How do you grip a protein surface made partly of an extended tail? On the bacterial acyl-coenzyme A thioesterase PaaI, a proline-rich N-terminal stretch runs beside a strand and the end of a helix. A binder here has to cover scattered greasy side chains while finding partners for exposed, polar backbone.

The target: MSTLNPPSDPYMRLLGLEVRHLGPGQAVLAGCVQAQHLNIHGYGHGGFIYSLADAAFALASNSHGVPAVALATHLEHFKAVREGDVLEAHAREENLGRRTATYRIEIRRNTDLVALFTGTVFRMSKETS

The starting nanobody: QGQLVESGGGLVQPGGSLRLSCADAGSTFNIFFMAWYRQAPGKERELVARIYSSGSLTYADFVKGRFTISRDNAKSTLYLQMNSLKPEDTAMYYCARLDYSYRDGKAYWGQGTRVTVSA

Predicted structure:
């Protein structure tokens, strides 16, 4: 397989996020809930869940080679997560327009949906790739 | 650095094959994808094939089954194997690389290599 280094940024590295799949309008990322990701109640911090989903959103929305930035995001939390849980963010493109695009990101622990993220990006220029 | 140099274009008969190469002198770190695009006279530039850093491949509908994109990381070279060529494939073919940057997302382009398919 002719793979290149997966894309990452300093924040993804700080959180220990792993890119598992990347394709047109799609991304799958994984993150493990560790001690530094907990809130004061000992559950996985909502910010960690948001950041995992946001990373998947950023990769999926930029997968077409048109720079895209977030306009709006929304996160619904369904279930608490605990230290040791391995979470996957599955990003899927729901709509691709010339100036905007909308994505759905499911946060899963195994088969359980623990959170749902939706986001819309502004596409800043003509496709460059 | 964004120095992409394509080669391998030429004149070929319908049904023939060509292998395009793109030498990439830049770093392999933080690459989002590499791709081949083409532009026929009077038409807009269009995606031919893309290989993501994860290894995933995407092909335009018009090339499915006839072309194969690949990359040799040891040689820092991107390839496009084109089989069963048709006159409609006549175009300037460009190599592109998109490096991932949270704020930048700039693509690098080669100067292109010409492919002409005619009897």
């Amino acid at each position: 397989m002719s793979t290149l280094n997966p894309p990452s940024d300093p924040y993804m590295r700080l959180l220990g996020l792993e890119v598992r799949h990347l394709g047109p309008g799609q991304a799958v990322l994984a993150g493990c809930v560790q001690a530094q990701h907990l809130n004061i109640h000992g559950y996985g911090h909502g910010g960690f869940i948001y950041s995992l989903a946001d990373a998947a959103f950023a990769l999926a929305s930029n997968s077409h080679g048109v720079p895209a930035v977030a306009l709006a995001t929304h996160l619904e939390h369904f279930k608490a997560v605990r230290e040791g849980d391995v979470l996957e963010a599955h990003a899927r493109e729901e709509n691709l327009g010339r100036r905007t695009a909308t994505y759905r990101i499911e946060i899963r622990r195994n088969t359980d949906l623990v959170a749902l993220f939706t986001g819309t990006v502004f596409r800043m220029s003509k496709e460059t790739s | 650095q964004g120095q992409l140099v394509e080669s391998g274009g030429g004149l070929v008969q319908p049904g023939g094959s060509l292998r395009l190469s793109c030498a990439d002198a830049g770093s392999t770190f933080n690459i989002f994808f590499m791709a081949w695009y083409r532009q026929a006279p009077g038409k807009e530039r269009e995606l031919v094939a893309r290989i993501y850093s994860s290894g995933s491949l995407t092909y335009a509908d018009f090339v499915k089954g006839r072309f194969t994109i690949s990359r040799d990381n040891a040689k820092s070279t991107l390839y496009l194997q084109m089989n069963s060529l048709k006159p409609e494939d006549t175009a300037m073919y460009y190599c592109a690389r998109l490096d991932y940057s949270y704020r930048d997302g700039k693509a690098y382009w080669g100067q292109g290599t010409r492919v002409t398919v005619s009897a």

Every structure and outcome here is computed, and none is measured. Numbering runs sequentially along each chain, without an antibody scheme. Each variant makes replacements in the baseline, the best nanobody so far.

## Variant 1: Ser54 and Thr58

Problem: In CDR2, Ser54 rests against target His21 and Leu22, hydrogen-bonding to the latter's backbone, while Thr58 grazes target Pro24. Is the nanobody a worse binder with asparagine in place of Ser54 and serine in place of Thr58?

Solution: Yes, it is predicted to bind far worse, with no reliable docked arrangement. Asparagine's amide may fit the strand poorly, though either replacement could be responsible.

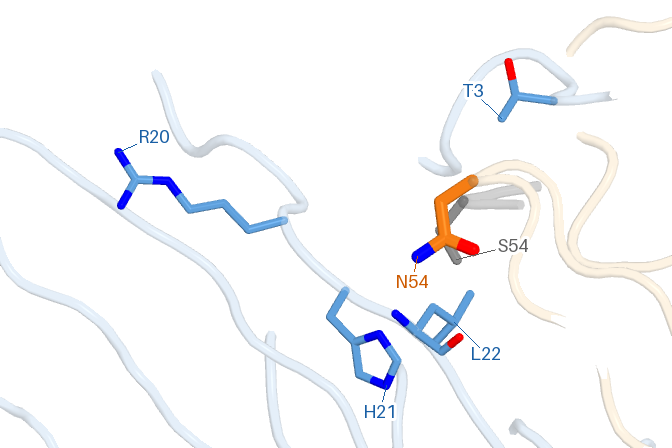
Asparagine (orange) in place of Ser54 (gray), overlaid on the baseline pose near target His21 and Leu22 (blue). In every panel, a dashed line is a polar contact in that particular model; a bond that most other predictions lack is treated as absent in the text.

## Variant 2: Gly55

Problem: Gly55, in CDR2, only brushes target Met1 and Thr3. Is leucine in its place positive, negative or null for affinity?

Solution: Strongly negative, the prediction says, and no convincing complex forms. Such faint contacts explain little; perhaps the turn needs glycine's backbone freedom.

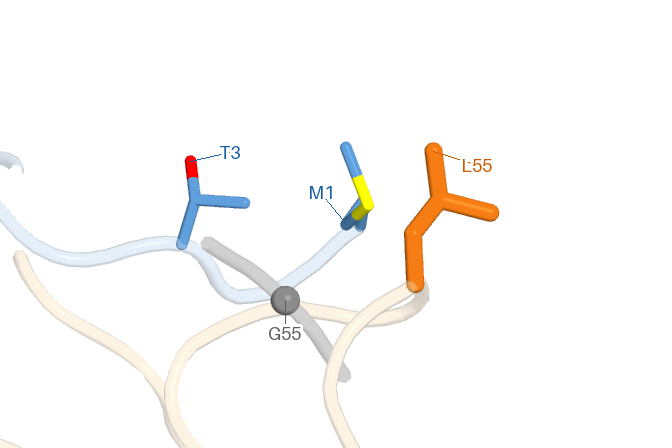
Leucine in place of Gly55, overlaid on the baseline pose near target Met1 and Thr3.

## Variant 3: Phe29 and Phe33

Problem: In CDR1, Phe29 leans on target Asn5 and Phe33 on target Gly65. How do threonine in place of Phe29 and glutamine in place of Phe33 rate as a modification?

Solution: Very harmful to predicted binding. The nanobody's placement becomes uncertain, possibly because polar side chains cannot supply the flat packing surface of one or both rings.

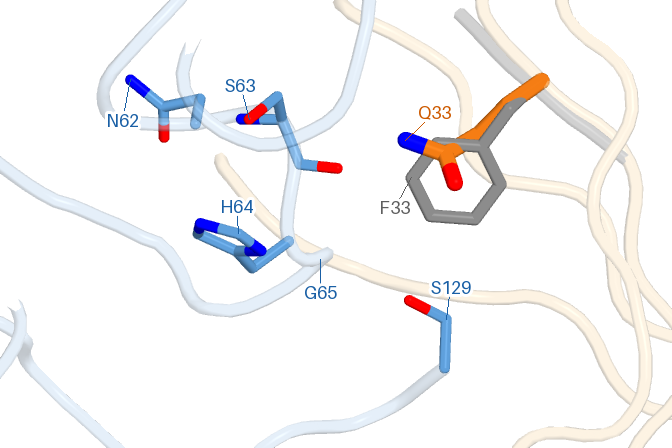
Glutamine in place of Phe33, overlaid on the baseline pose near target His64 and Gly65.

## Variant 4: Ile51 and Tyr100

Problem: Ile51 in CDR2 just reaches target Ser2, while Tyr100 in CDR3 covers target Pro7, Ser8 and Leu59. Which way, if any, do histidine in place of Ile51 and glutamine in place of Tyr100 move binding?

Solution: Sharply downward in the model, leaving no dependable pose. Lost aromatic packing is one plausible cause, and a disturbed CDR2 is another.

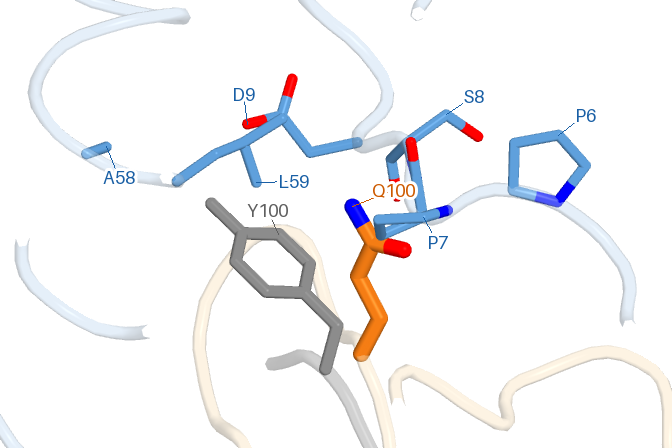
Glutamine in place of Tyr100, overlaid on the baseline pose near target Pro7, Ser8 and Leu59.

## Variant 5: Phe32

Problem: Phe32, in CDR1, sits among target Leu22, Leu59, Asn62 and Ser63. Does methionine in its place make a worse binder?

Solution: No, it is predicted to bind far better and becomes the baseline. Met32 meets target Pro7, Leu22, Asn62 and Ser63. Binder Thr28 gains packing against target Ser2 and Leu4, and binder Asn30 gains a backbone hydrogen bond with target Asn5, although framework residues Asn73 and Trp109 each lose a contact. A flexible, greasy chain probably fits this hollow better than a rigid ring, letting CDR1 settle against the tail.

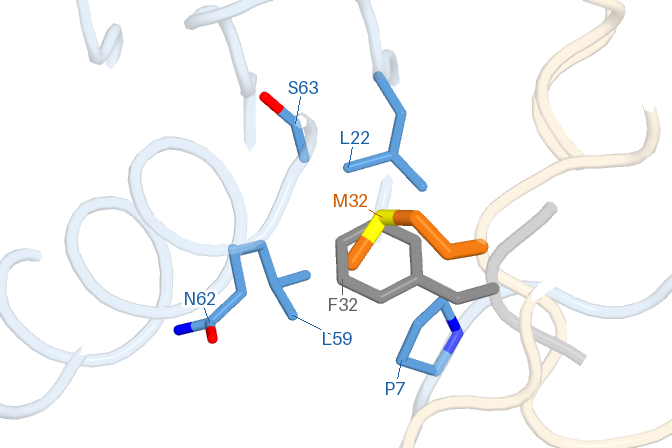
Methionine in place of Phe32, among target Pro7, Leu22, Leu59, Asn62 and Ser63.

## Variant 6: Tyr52 and Arg103

Problem: Tyr52 in CDR2 lies across target Leu22, Gly23 and Pro24 and hydrogen-bonds to the backbone of target Ser63. Arg103 in CDR3 has no consistent partner. Are leucine in place of Tyr52 and methionine in place of Arg103 positive, negative or null together?

Solution: Strongly negative for predicted affinity, with no settled complex. Leucine lacks tyrosine's reach and hydroxyl, making it the likelier cause, though it is not tested alone.

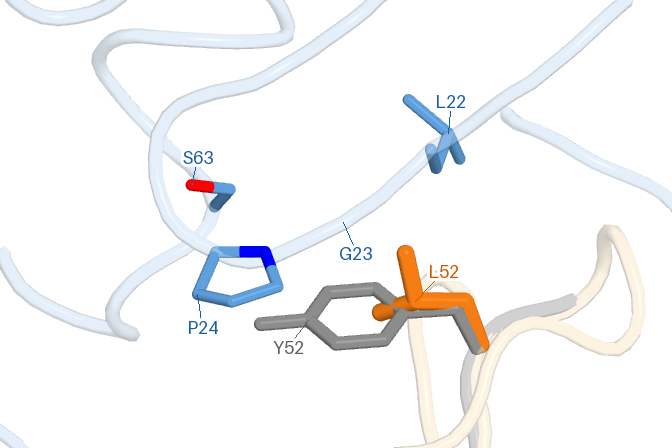
Leucine in place of Tyr52, overlaid on the baseline pose near target Leu22, Pro24 and Ser63.

## Variant 7: Tyr100

Problem: Binder Tyr100 now touches target Pro7, Leu59 and Asn62, hydrogen-bonding to the last. How does serine in its place rate?

Solution: Very harmful, by prediction, and the docking becomes unreliable. Serine keeps a hydroxyl but is probably too short to bridge tail and helix as the ring does.

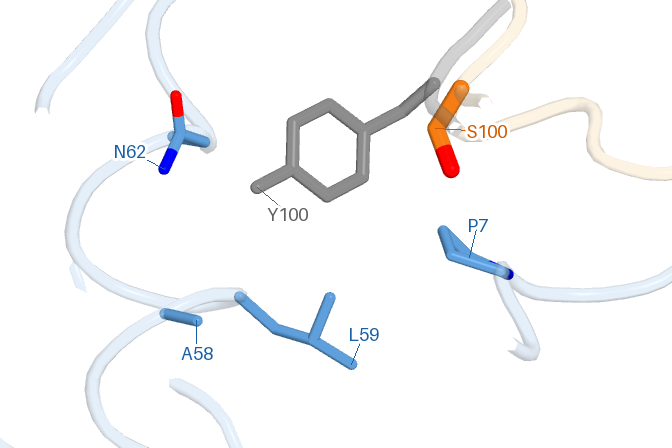
Serine in place of Tyr100, overlaid on the baseline pose near target Pro7, Leu59 and Asn62.

## Variant 8: Ser54 and Ala107

Problem: Binder Ser54 still contacts target His21 and Leu22, while Ala107 in CDR3 makes no lasting contact. Where do isoleucine in place of Ser54 and histidine in place of Ala107 move binding?

Solution: Upward, in the prediction, and both join the baseline. Ile54 nestles against target Pro6, Arg20, His21 and Leu22, and both it and binder Ser56 form backbone hydrogen bonds with that leucine. His107 reaches target Gly65, and binder Tyr52 adds packing against target Ser63. Burying more surface probably helps, but the credit cannot be divided between the replacements.

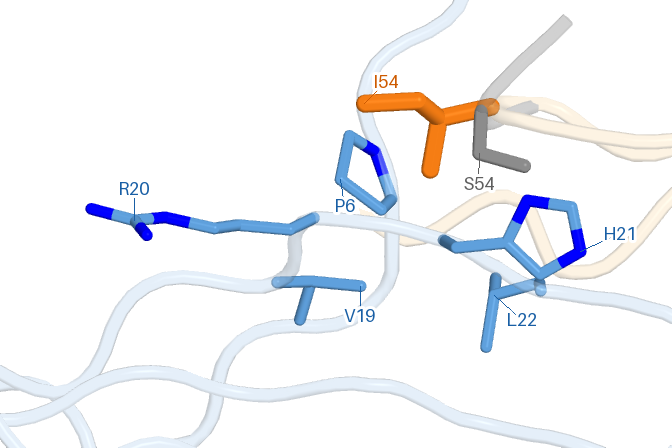
Isoleucine in place of Ser54, beside target Pro6, Arg20, His21 and Leu22.

## Variant 9: Asn30

Problem: Asn30, in CDR1, pairs its backbone with that of target Asn5 and hydrogen-bonds to the backbone of target Ser8. Is binding worse with threonine in its place?

Solution: Yes, it is expected to be far worse. Thr30 touches target Pro7 and Ser8, but both hydrogen bonds disappear, and binder Thr28 and Phe29 lose contacts with the tail. The branched side chain seems to push the loop out of alignment.

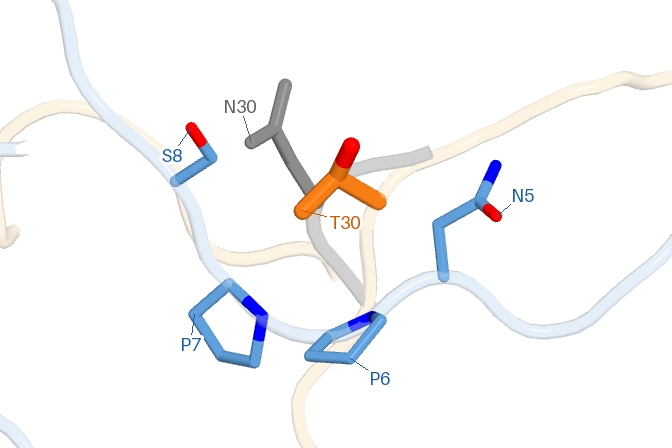
Threonine in place of Asn30, beside target Asn5 through Ser8.

## Variant 10: Phe29

Problem: Binder Phe29 lies against target Asn5. Is aspartate in its place positive, negative or null for affinity?

Solution: Null, most likely, according to the model, so the baseline stays. Asp29 hydrogen-bonds to target Asn5, while binder Thr28 loses one bond to that residue. The gain may simply offset the losses.

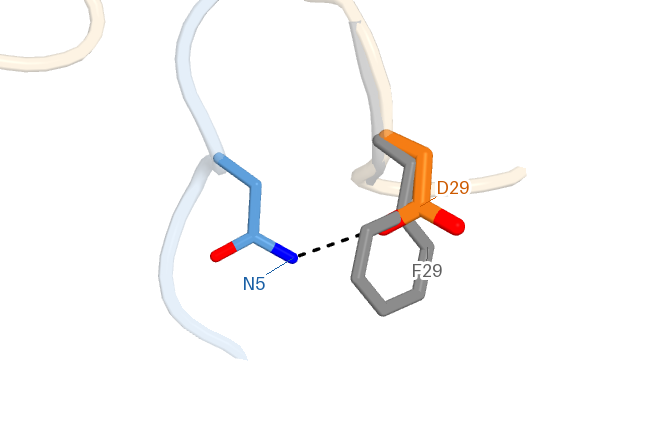
Aspartate in place of Phe29, beside target Asn5.

## Variant 11: Met32

Problem: In the current baseline, Met32 contacts target Pro7, Leu22, Leu59, Asn62 and Ser63. How does asparagine in its place rate?

Solution: Very harmful to modelled binding, with no trustworthy pose. A short amide is presumably costly to strip of water and bury between leucines and a proline.

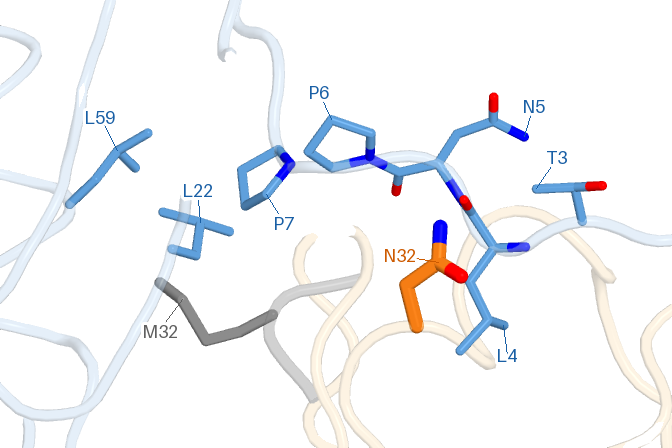
Asparagine in place of Met32, overlaid on the baseline pose near target Pro7, Leu22 and Leu59.

## Variant 12: Ser53 and Ser56

Problem: In CDR2, Ser53 touches target Leu4, and Ser56 shares a backbone hydrogen bond with target Leu22. Which way do glutamine in place of Ser53 and aspartate in place of Ser56 move binding?

Solution: Steeply downward, as computed. Gln53 shifts to target Asn5, Pro6 and Pro7. Asp56 keeps the backbone bond, adds a bond to target His21 and touches target Gly23 and Pro24. However, binder Thr28, Phe29 and Asn30 all lose contacts with target Asn5, suggesting that the new interactions come at the expense of CDR1's hold on the tail.

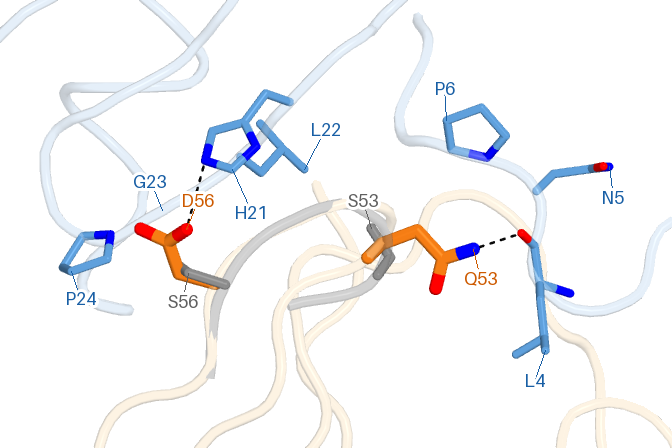
Glutamine in place of Ser53 and aspartate in place of Ser56, near target Leu4, Asn5, His21 and Leu22.

## Variant 13: Ile54 and Tyr102

Problem: Binder Ile54 contacts target Pro6 and Arg20 through Leu22, while Tyr102 in CDR3 rests on target Pro10. Is binding worse with leucine in place of Ile54 and arginine in place of Tyr102?

Solution: No, it is predicted to be about the same, and neither is kept. Leu54 trades target Leu22 for Val19, and both CDR2 backbone pairings with Leu22 go. Arg102 only skims target Asp9 and Ala58. Either branched hydrocarbon appears to serve at position 54.

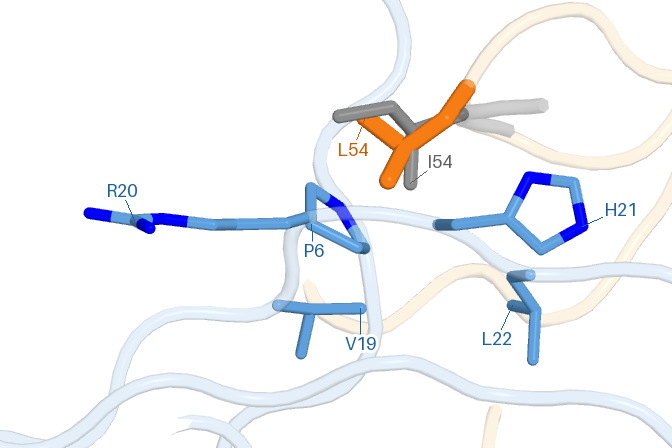
Leucine in place of Ile54, beside target Pro6 and Val19 through Leu22.

## Variant 14: Met32

Problem: Binder Met32 occupies the hollow lined by target Pro7, Leu22, Leu59, Asn62 and Ser63. Is tyrosine in its place positive, negative or null?

Solution: Strongly negative for computed affinity, and no clear binding mode emerges. Tyrosine restores the rigid ring and adds a hydroxyl, probably more than the space accommodates.

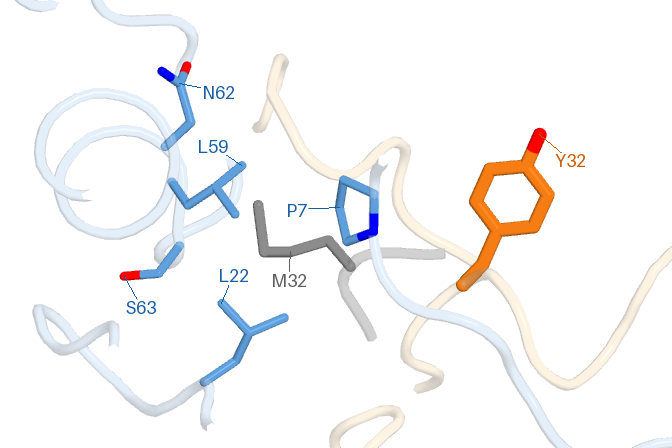
Tyrosine in place of Met32, overlaid on the baseline pose near target Leu22, Leu59 and Asn62.

## Variant 15: Phe29

Problem: Binder Phe29 still has target Asn5 as its only partner. How does glutamate in its place rate?

Solution: Neutral, most likely, for predicted binding, so phenylalanine stays. Glu29 both touches and hydrogen-bonds to target Asn5, while binder Thr28 loses a bond there and binder Met32 loses contact with target Pro7. As with aspartate, the ring appears dispensable.

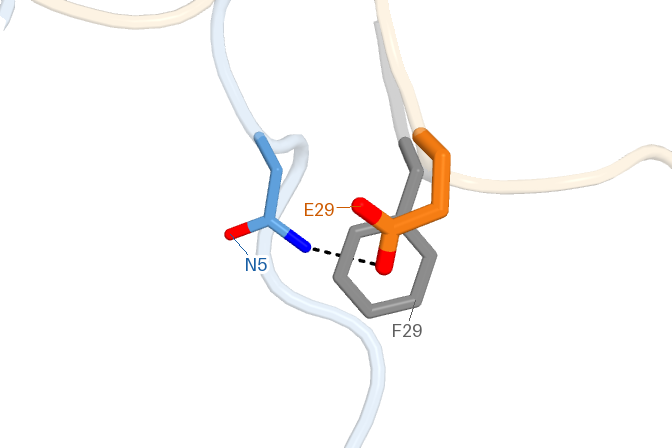
Glutamate in place of Phe29, beside target Asn5.

## Variant 16: Thr28

Problem: Thr28, in CDR1, fits against target Ser2 and Leu4, and its backbone hydrogen-bonds to target Asn5. In what direction, if any, does glutamine in its place move binding?

Solution: Far downward, by prediction, without a credible pose. Glutamine offers the same backbone groups, so its longer side chain may keep the tail from getting close enough to use them.

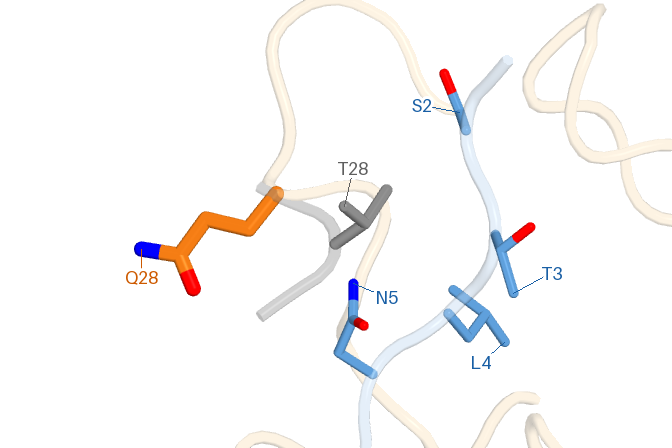
Glutamine in place of Thr28, overlaid on the baseline pose near target Ser2, Leu4 and Asn5.

## Variant 17: Ile31

Problem: Ile31, in CDR1, touches target Leu4 and pairs backbones with target Asn5. Does valine in its place make a worse binder?

Solution: No, modelled binding is about the same, and the baseline stands. Val31 preserves both interactions, so isoleucine's extra carbon apparently adds little.

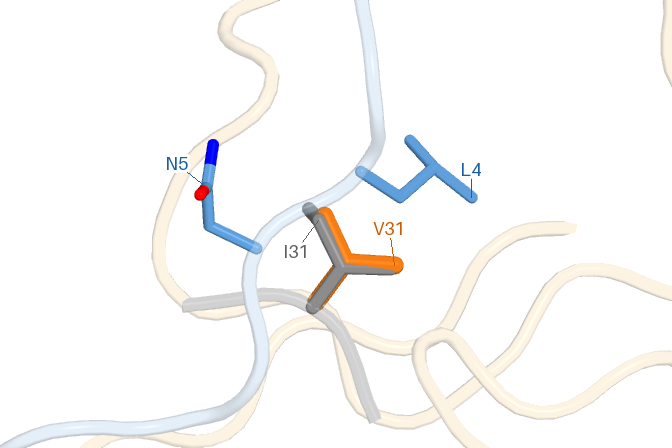
Valine in place of Ile31, beside target Leu4 and Asn5.

## Variant 18: Arg50

Problem: Arg50, in CDR2, lies along target His64 and hydrogen-bonds to its backbone. Is glycine in its place positive, negative or null?

Solution: Strongly negative for expected affinity, with no well-defined complex. Removing the side chain probably releases this target loop and may also loosen the nanobody's own strand.

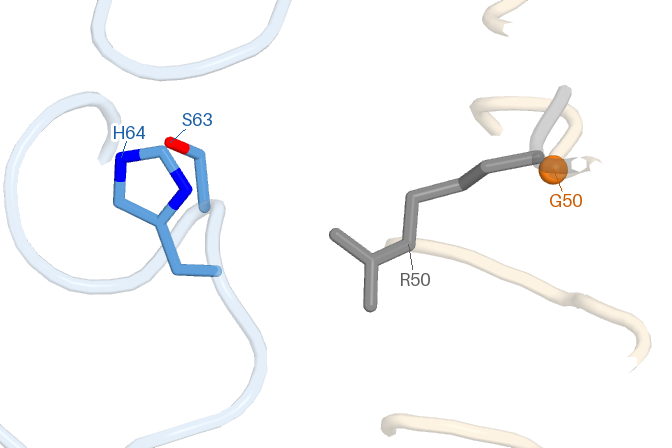
Glycine in place of Arg50, overlaid on the baseline pose near target Ser63 and His64.

## What this target wants

The best design is variant 8, predicted to bind far better than the start. It carries methionine in place of Phe32, isoleucine in place of Ser54 and histidine in place of Ala107.

Its sequence: QGQLVESGGGLVQPGGSLRLSCADAGSTFNIMFMAWYRQAPGKERELVARIYSIGSLTYADFVKGRFTISRDNAKSTLYLQMNSLKPEDTAMYYCARLDYSYRDGKHYWGQGTRVTVSA

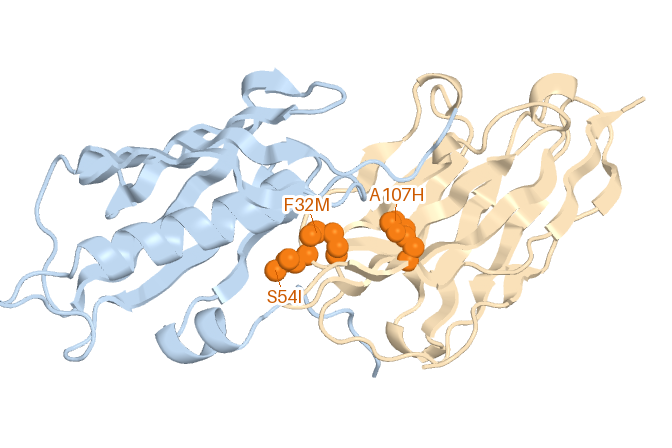
The final complex, with the target pale blue, the binder pale orange and the side chains that differ from the start as orange spheres.

The predictions favor a flexible, nonpolar side chain at binder position 32, between target Pro7, Leu22 and Leu59. Methionine there is the only gain traced to a single replacement. They also favor a CDR1 backbone paired with target Asn5, supported by Thr28, Asn30 and a branched hydrocarbon at 31 against target Leu4. Binder position 29 accepts either a ring or an acid.

Elsewhere on the binder, they favor keeping Gly55 in its turn, Arg50 against target His64 and Tyr100 between tail and helix. The evidence for isoleucine or leucine at 54, histidine at 107, rings at 33 and 52, and small serines at 53 and 56 is less direct, because it comes from paired replacements.

The predictions argue against a short amide or a bulky ring at 32, against shortening the long side chains at 50 and 100, and against adding contacts that pull CDR1 away from the target's tail.